# Mutating an antibody Fv against immunity protein 22

The surface this antibody covers is mostly loop, with a few helical residues and a little strand. It mixes exposed aspartates and arginines with tyrosines and a tryptophan, and takes in the end of the chain. It belongs to immunity protein 22 of a polymorphic toxin system from Gammaproteobacteria.

Target: MNEQKTIPRSVWYGLDGKSYDSIAQELNSEDPLSRKWAAIYAIYKYKFLTNDPFRYYDFINNSKNSRYAIIIFSVPIETLETSDGIDDRDINIENFEELNSEEEINSFLKNNQVNPELFTAPWRCDYPL

Starting Fv: VH: QVQLVQSGAEVKKPGSSVKVSCKASGGSIIGGSIHWVRQAPGQGLEWIGRINPALDITNYNQKFKGRATITADKSTSTAYMELSSLRSEDTAVYYCARTKYASSGYAAYWGQGTLVTVSS VL: QIQLTQSPSSLSASVGDRVTITCSASSSVEPMYWYQQKPGKAPKAWIYYTSKLESGVPSRFSGSGSGTDYTLTISSLQPEDFATYYCQQVEFEPFTFGGGTKVEIK

This is the structural model for those sequences.
Amino acid sequence: MNEQKTIPRSVWYGLDGKSYDSIAQELNSEDPLSRKWAAIYAIYKYKFLTNDPFRYYDFINNSKNSRYAIIIFSVPIETLETSDGIDDRDINIENFEELNSEEEINSFLKNNQVNPELFTAPWRCDYPL
Amino acid sequence: QVQLVQSGAEVKKPGSSVKVSCKASGGSIIGGSIHWVRQAPGQGLEWIGRINPALDITNYNQKFKGRATITADKSTSTAYMELSSLRSEDTAVYYCARTKYASSGYAAYWGQGTLVTVSS
Amino acid sequence: QIQLTQSPSSLSASVGDRVTITCSASSSVEPMYWYQQKPGKAPKAWIYYTSKLESGVPSRFSGSGSGTDYTLTISSLQPEDFATYYCQQVEFEPFTFGGGTKVEIK
Repeated sequence: MNEQKTIPRSVWYGLDGKSYDSIAQELNSEDPLSRKWAAIYAIYKYKFLTNDPFRYYDFINNSKNSRYAIIIFSVPIETLETSDGIDDRDINIENFEELNSEEEINSFLKNNQVNPELFTAPWRCDYPL
Repeated sequence: QVQLVQSGAEVKKPGSSVKVSCKASGGSIIGGSIHWVRQAPGQGLEWIGRINPALDITNYNQKFKGRATITADKSTSTAYMELSSLRSEDTAVYYCARTKYASSGYAAYWGQGTLVTVSS
Repeated sequence: QIQLTQSPSSLSASVGDRVTITCSASSSVEPMYWYQQKPGKAPKAWIYYTSKLESGVPSRFSGSGSGTDYTLTISSLQPEDFATYYCQQVEFEPFTFGGGTKVEIK
């Protein structure tokens, strides 16, 4: 058996094929007052004709020439419970990487002890972005 | 609390276009996705499409491909849906609805609806 | 596209009755969402993630199910529950709604 775990094929193709805006999983949070997620975005799908500063999340806007971005972040539970939604100004970014292939994504996930098999559509893990 | 206010009712002739607006107040349009759903008289709900303004992503029900255009203006917190080449069967109440989170698929907040009547 | 078949399409029941509405999907989807709509009004978000009640929804409402079979239950029908209820899937585009179940009070 191959010891390298991968993202489920339907989830990966959902991201790469435009069915999902992102894919995500909730992670264990060391801080009991926060919740934590890992998420992957297919940046290459955002074809930009302008540099509108309000167009995207800052971590997307600051990305260059990469096909994918991975973000690991936490959000205070109070923020999640008291808002009508959040954006990138409401999160605490713990790790961020721009990547160009699924192989590079898998290496990042392994190095951060994130199980790729747990990625799912954002609504299945209560993803807040 | 986020509130969605839509533009007023419209009467249109077949072959024309309509553009319905949906303005968010009490919150930002950026914090969620805007979906457009219609309901013909006495009928159920039909999904037209959506926009995720945070990522500038749009998706459409194939039934409306080439006729529907969904846009958003983040500076005014307003989304728009334009439907072209109108037919009598396009007579419906058109709703905008916002999800709580941008990637969420279910609509937590609904506009009041805009009646569009298409008659010759 | 995923078809959602609601059953029954309408029902008439007395105050205090237990009411069960079903939503059957043409292929596996998860989770299911439910909306309440009263005549002349926009739909209201009612049950999310199959079983979680929106704020302000009375505890007599419950949702359950998985895969292709989902239910909305009202344990003791009240006059204010007169409405049409719609299920919705958002896993596969186009997002689709069930045909609705109209609940009338005798």

All structures and outcomes here are computed predictions, and no affinity has been measured. Numbering runs sequentially along each chain, and antibody residues are marked heavy or light.

At the start, CDR-H2 gathers around target Asp21 and nearby tyrosines, while CDR-H3 reaches from target Asp84 to the terminal Leu129. The light chain meets target Trp123, Arg124 and Asp126. Each trial mutates the baseline, the best design so far, and is compared with it.

## Trial 1: heavy Asp56 to Trp

Mutating heavy Asp56 to Trp in CDR-H2 gives a better predicted binder, which becomes the baseline. The aspartate forms a salt bridge with target Arg55 and rests against target Tyr56. The tryptophan instead lies against Arg55, and light Tyr49 loses its packing with target Trp123. An indole offers arginine a broad, electron-rich face, which may be worth more here than the charge pair.

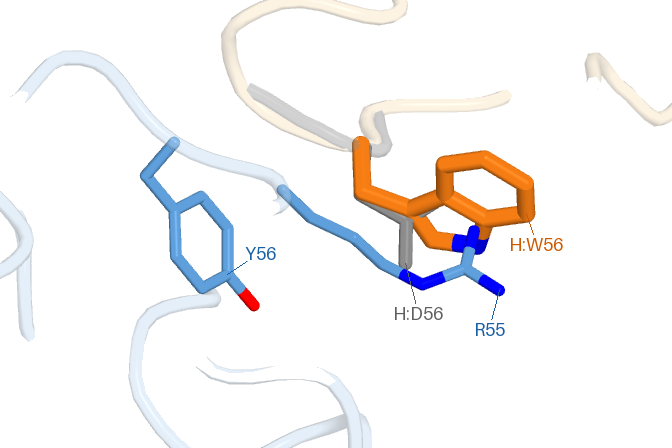
Heavy Asp56 to Trp beside target Arg55 and Tyr56, with the old side chain gray, the new one orange and target residues blue. Here and below, any dashes link polar atoms that lie close in one sampled model; a bond that most other predictions lack is treated as absent in the text.

## Trial 2: heavy Trp56 to Glu and heavy Ala102 to Leu

With heavy Trp56 to Glu and heavy Ala102 to Leu, the Fv is less likely to bind, by the model, so the baseline stands. Glutamate finds no lasting partner, and the leucine in CDR-H3 only grazes target Leu129. Elsewhere, heavy Arg50 loses its salt bridge to target Asp21, and heavy Ala54 and Leu55 come away from target Tyr57 and Tyr41. This loosening of CDR-H2 may outweigh a new bridge from light Lys52 to target Asp126.

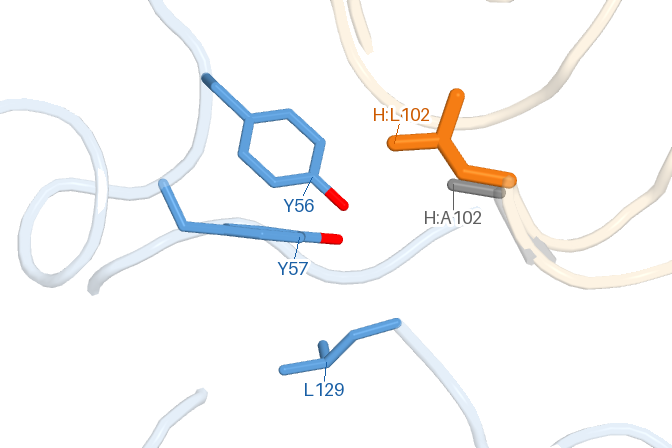
Heavy Ala102 to Leu with target Tyr56, Tyr57 and Leu129.

## Trial 3: heavy Gly31 to Ser and light Lys52 to Arg

Heavy Gly31 to Ser and light Lys52 to Arg together make a better predicted binder, and both are carried forward. In CDR-H1, serine settles against target Gly85 and Ile86, which glycine hardly reaches. In CDR-L2, arginine forms a salt bridge with target Asp126, where lysine has no stable contact. Either mutation could account for the gain.

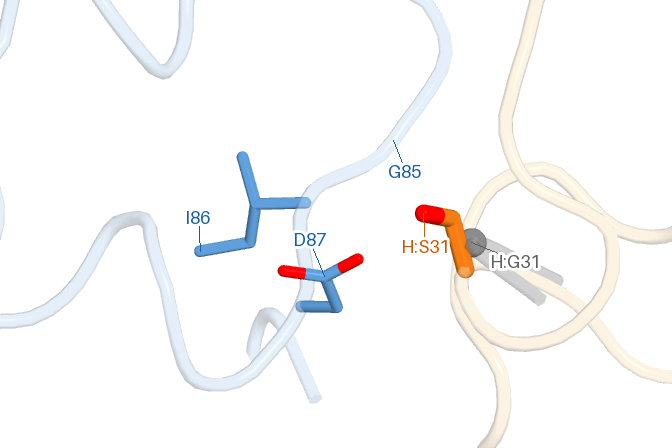
Heavy Gly31 to Ser beside target Gly85, Ile86 and Asp87.

## Trial 4: heavy Arg98 to Lys and heavy Ala102 to Val

The CDR-H3 pair heavy Arg98 to Lys and heavy Ala102 to Val yields a far poorer predicted binder and is dropped. Arginine donates a hydrogen bond to the backbone of target Asp84, which the shorter lysine fails to keep. Valine adds no firm contact. Heavy Ile30, Ser31 and Trp56 also lose some packing, suggesting that the disturbance spreads to neighbouring loops.

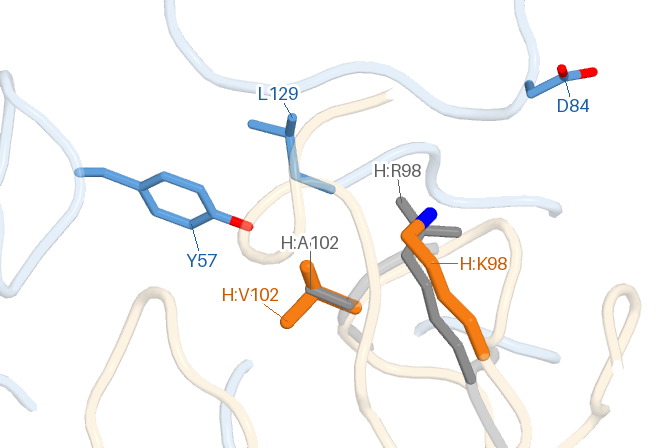
Heavy Arg98 to Lys and Ala102 to Val with target Tyr57, Asp84 and Leu129.

## Trial 5: light Val90 to Ile

Light Val90 to Ile in CDR-L3 leaves the Fv about as likely to bind, by the model, and valine stays. Both side chains merely brush target Trp123, so the extra carbon appears to find nothing to do.

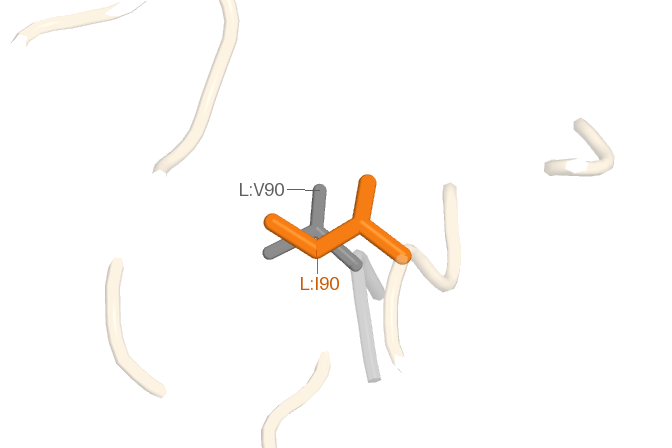
Light Val90 to Ile, with no target residue near enough to be drawn.

## Trial 6: heavy Ser31 to Gly and heavy Arg50 to Lys

Combining heavy Ser31 to Gly with heavy Arg50 to Lys makes binding far less likely, by the model, and neither is kept. Glycine gives up the close fit against target Gly85 and Ile86. Lysine preserves the CDR-H2 salt bridge to target Asp21. The visible loss is therefore at the serine, although lysine could also be an imperfect substitute for arginine's flat, branched tip.

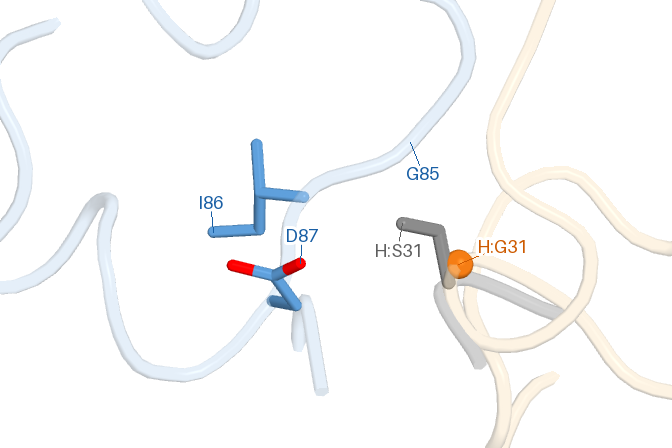
Heavy Ser31 to Gly near target Gly85, Ile86 and Asp87.

## Trial 7: heavy Ile30 to His and heavy Ile57 to Arg

The Fv carrying heavy Ile30 to His and heavy Ile57 to Arg is a much poorer predicted binder, so both isoleucines remain. Histidine loses the CDR-H1 contact with target Asp87. In CDR-H2, arginine trades packing against target Asp21 and Tyr46 for a salt bridge to Asp21, but also comes close to target Lys45. Lost packing and repulsion plausibly cost more than the bridge returns.

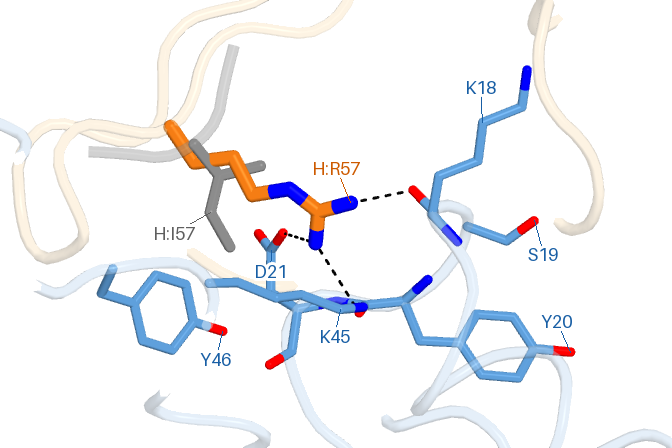
Heavy Ile57 to Arg among target residues including Asp21, Lys45 and Tyr46.

## Trial 8: heavy Ser31 to Gly and heavy Trp56 to Asp

Reverting heavy Ser31 to Gly and heavy Trp56 to Asp leaves the Fv far less likely to bind, by the model, and the baseline holds. Aspartate recovers its salt bridge with target Arg55 but lacks the contact with target Tyr56 that tryptophan makes in this baseline. Glycine again falls short of target Gly85 and Ile86. Light Arg52 is still present, so it cannot sustain the earlier gains alone.

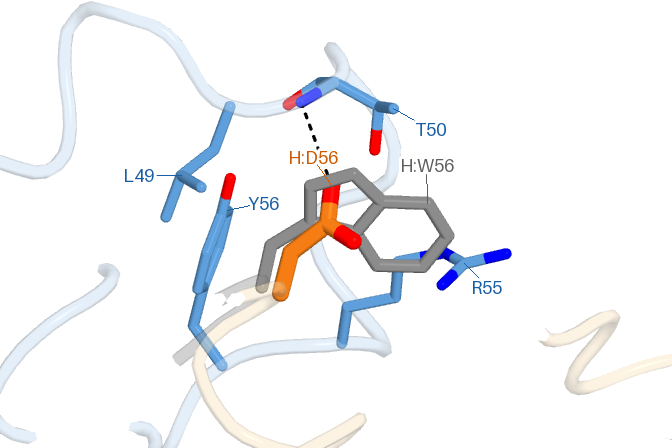
Heavy Trp56 to Asp with target Leu49, Thr50, Arg55 and Tyr56.

## Trial 9: heavy Arg50 to Asn and heavy Leu55 to Ser

Heavy Arg50 to Asn with heavy Leu55 to Ser produces a far poorer predicted binder, which is set aside. Neutral asparagine loses the salt bridge to target Asp21. Leucine nestles among target Asp21, Tyr41, Tyr46 and Tyr57, whereas serine retains only Tyr46. The backbone hydrogen bond between heavy Ala54 and target Tyr57 also goes. CDR-H2 thus sheds charge pairing and hydrophobic bulk together, and their costs cannot be separated.

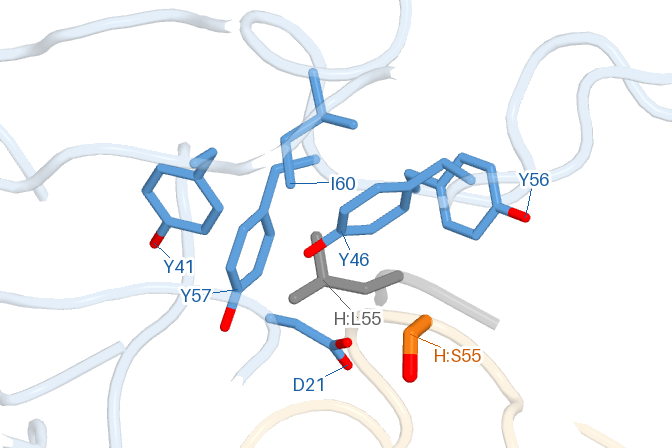
Heavy Leu55 to Ser with target Asp21, Tyr41, Tyr46, Tyr56, Tyr57 and Ile60.

## Trial 10: light Pro31 to Ala and light Arg52 to Glu

After light Pro31 to Ala and light Arg52 to Glu, the Fv is a comparable predicted binder, and the baseline is unchanged. Alanine loses the CDR-L1 packing against target Trp123, and glutamate loses the salt bridge to target Asp126. Tolerance of a charge reversal suggests that this bridge matters little, pointing indirectly to heavy Ser31 in trial 3.

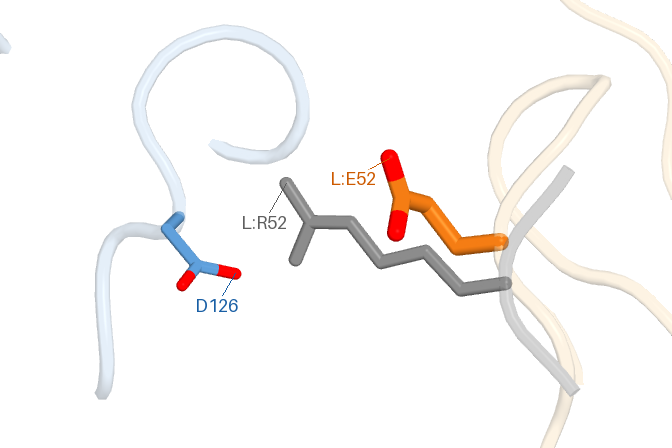
Light Arg52 to Glu with target Asp126.

## Trial 11: heavy Asn59 to Glu and light Glu91 to Trp

By the model, heavy Asn59 to Glu plus light Glu91 to Trp makes the Fv much less likely to bind, and both are discarded. The new CDR-H2 glutamate touches target Ser19, where asparagine only skims target Lys18. In CDR-L3, tryptophan lies against target Arg124, replacing a salt bridge to it and packing with target Trp123. Light Glu30 also loses its backbone hydrogen bond to Arg124. Unlike target Arg55, this arginine may prefer a carboxylate, though the paired mutation leaves that uncertain.

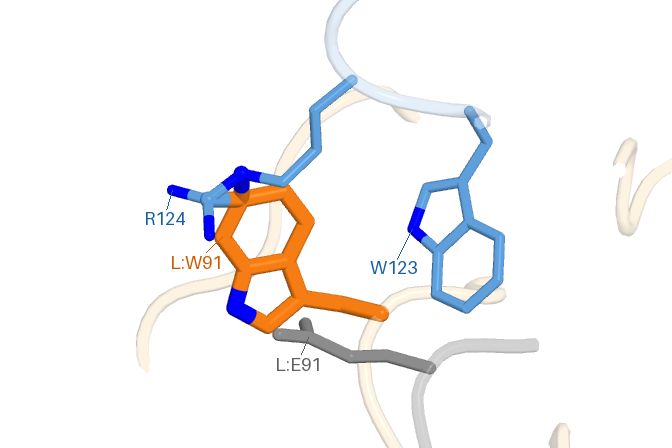
Light Glu91 to Trp beside target Trp123 and Arg124.

## Trial 12: heavy Pro53 to Met

Heavy Pro53 to Met gives a predicted binder about as good as the baseline, which keeps its proline. Either residue at this CDR-H2 position makes only glancing contact with target Arg55, consistent with a side chain that contributes little.

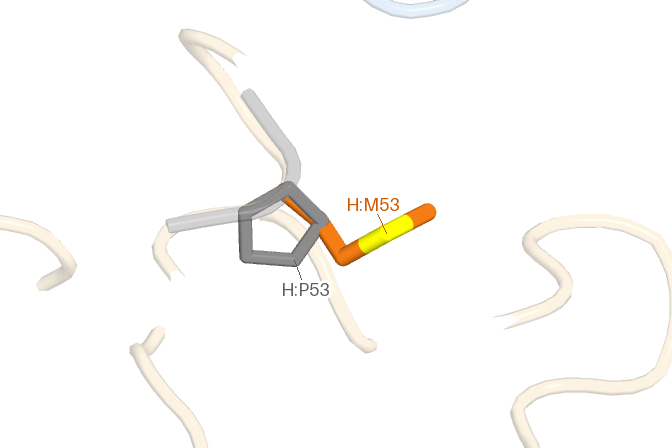
Heavy Pro53 to Met, with no target residue close enough to show.

## Trial 13: light Glu93 to Asn and light Pro94 to Thr

With light Glu93 to Asn and light Pro94 to Thr in CDR-L3, the Fv is more likely to bind, by the model, and becomes the baseline. Glutamate has no settled partner, but asparagine hydrogen-bonds to target Asp21 and pairs backbone to backbone with target Ser19. A neutral amide probably suits the approach to an aspartate better than another acid does. Neither proline nor threonine engages the target, although removing proline may let the loop adjust.

Elsewhere, heavy Tyr101 gains packing with target Leu80, and light Val90 with target Trp123. The losses include the bridge from light Arg52 to target Asp126, which again looks dispensable.

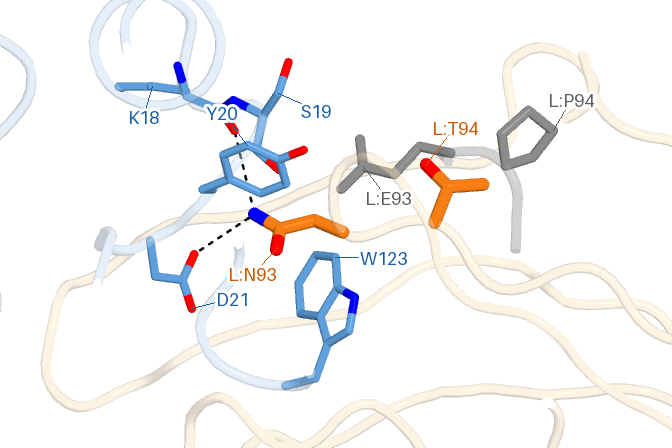
Light Glu93 to Asn and Pro94 to Thr near target Ser19, Tyr20, Asp21 and Trp123, with the old binder laid onto the new pose.

## Trial 14: heavy Ser31 to Ala and light Asn93 to Tyr

Heavy Ser31 to Ala and light Asn93 to Tyr make a poorer predicted binder and are not retained. Alanine still meets target Gly85 but loses serine's packing with target Ile86 and its hydrogen bond to that backbone. Tyrosine spreads over target Tyr20, Asp21 and Trp123 and bonds to the Asp21 backbone, in place of asparagine's hydrogen bonds. Light Glu91 meanwhile loses its bridge to target Arg124. The added bulk apparently does not repay these polar losses.

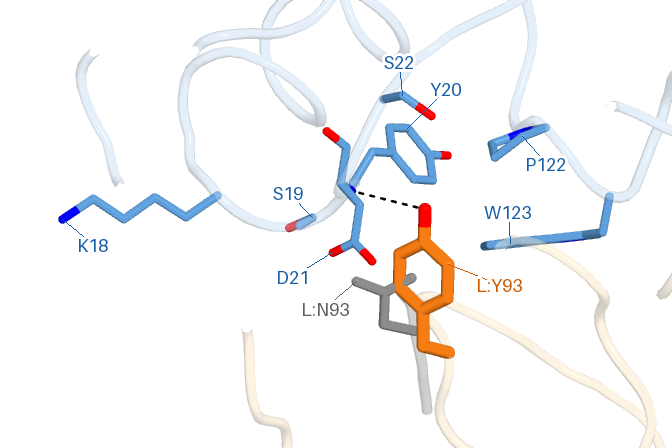
Light Asn93 to Tyr near target Ser19, Tyr20, Asp21 and Trp123.

## The resulting Fv

The best design comes from trial 13 and is a far better predicted binder than the start, with a confidently modelled interface. It carries heavy Gly31 to Ser and Asp56 to Trp, with light Lys52 to Arg, Glu93 to Asn and Pro94 to Thr.

Final Fv: VH: QVQLVQSGAEVKKPGSSVKVSCKASGGSIISGSIHWVRQAPGQGLEWIGRINPALWITNYNQKFKGRATITADKSTSTAYMELSSLRSEDTAVYYCARTKYASSGYAAYWGQGTLVTVSS VL: QIQLTQSPSSLSASVGDRVTITCSASSSVEPMYWYQQKPGKAPKAWIYYTSRLESGVPSRFSGSGSGTDYTLTISSLQPEDFATYYCQQVEFNTFTFGGGTKVEIK

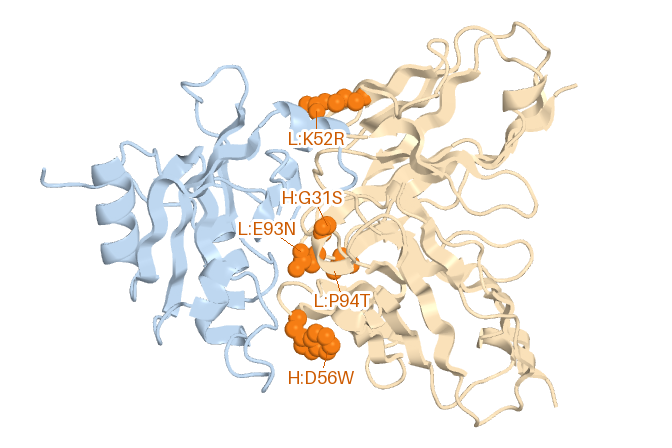
The whole final complex, with the target pale blue, the binder pale orange and side chains that differ from the start as orange spheres.

## What this target wants

The predictions favor surrounding target Asp21 with a positive charge at heavy 50 and neutral amides at heavy 52 and light 93, while aliphatic side chains at heavy 55 and 57 cover the adjacent tyrosines. Along target Asp84 to Asp87, they favor heavy Ile30 for packing, with heavy Ser31 and Arg98 donating hydrogen bonds to the backbone. Target Arg55 is best served by tryptophan at heavy 56, and target Arg124 apparently by glutamate at light 91. Heavy Tyr101 and Ser103 cover the target's tail, but are never varied.

Only the gain from heavy Trp56 is isolated by a single mutation, so the other preferences are inferred from pairs. Heavy 53 and light 31, 52 and 90 tolerate the changes tried. The predictions argue against acids at heavy 56, against removing the hydroxyl at heavy 31 or enlarging heavy 102, and against trading snug hydrophobic packing for a salt bridge beside a like charge.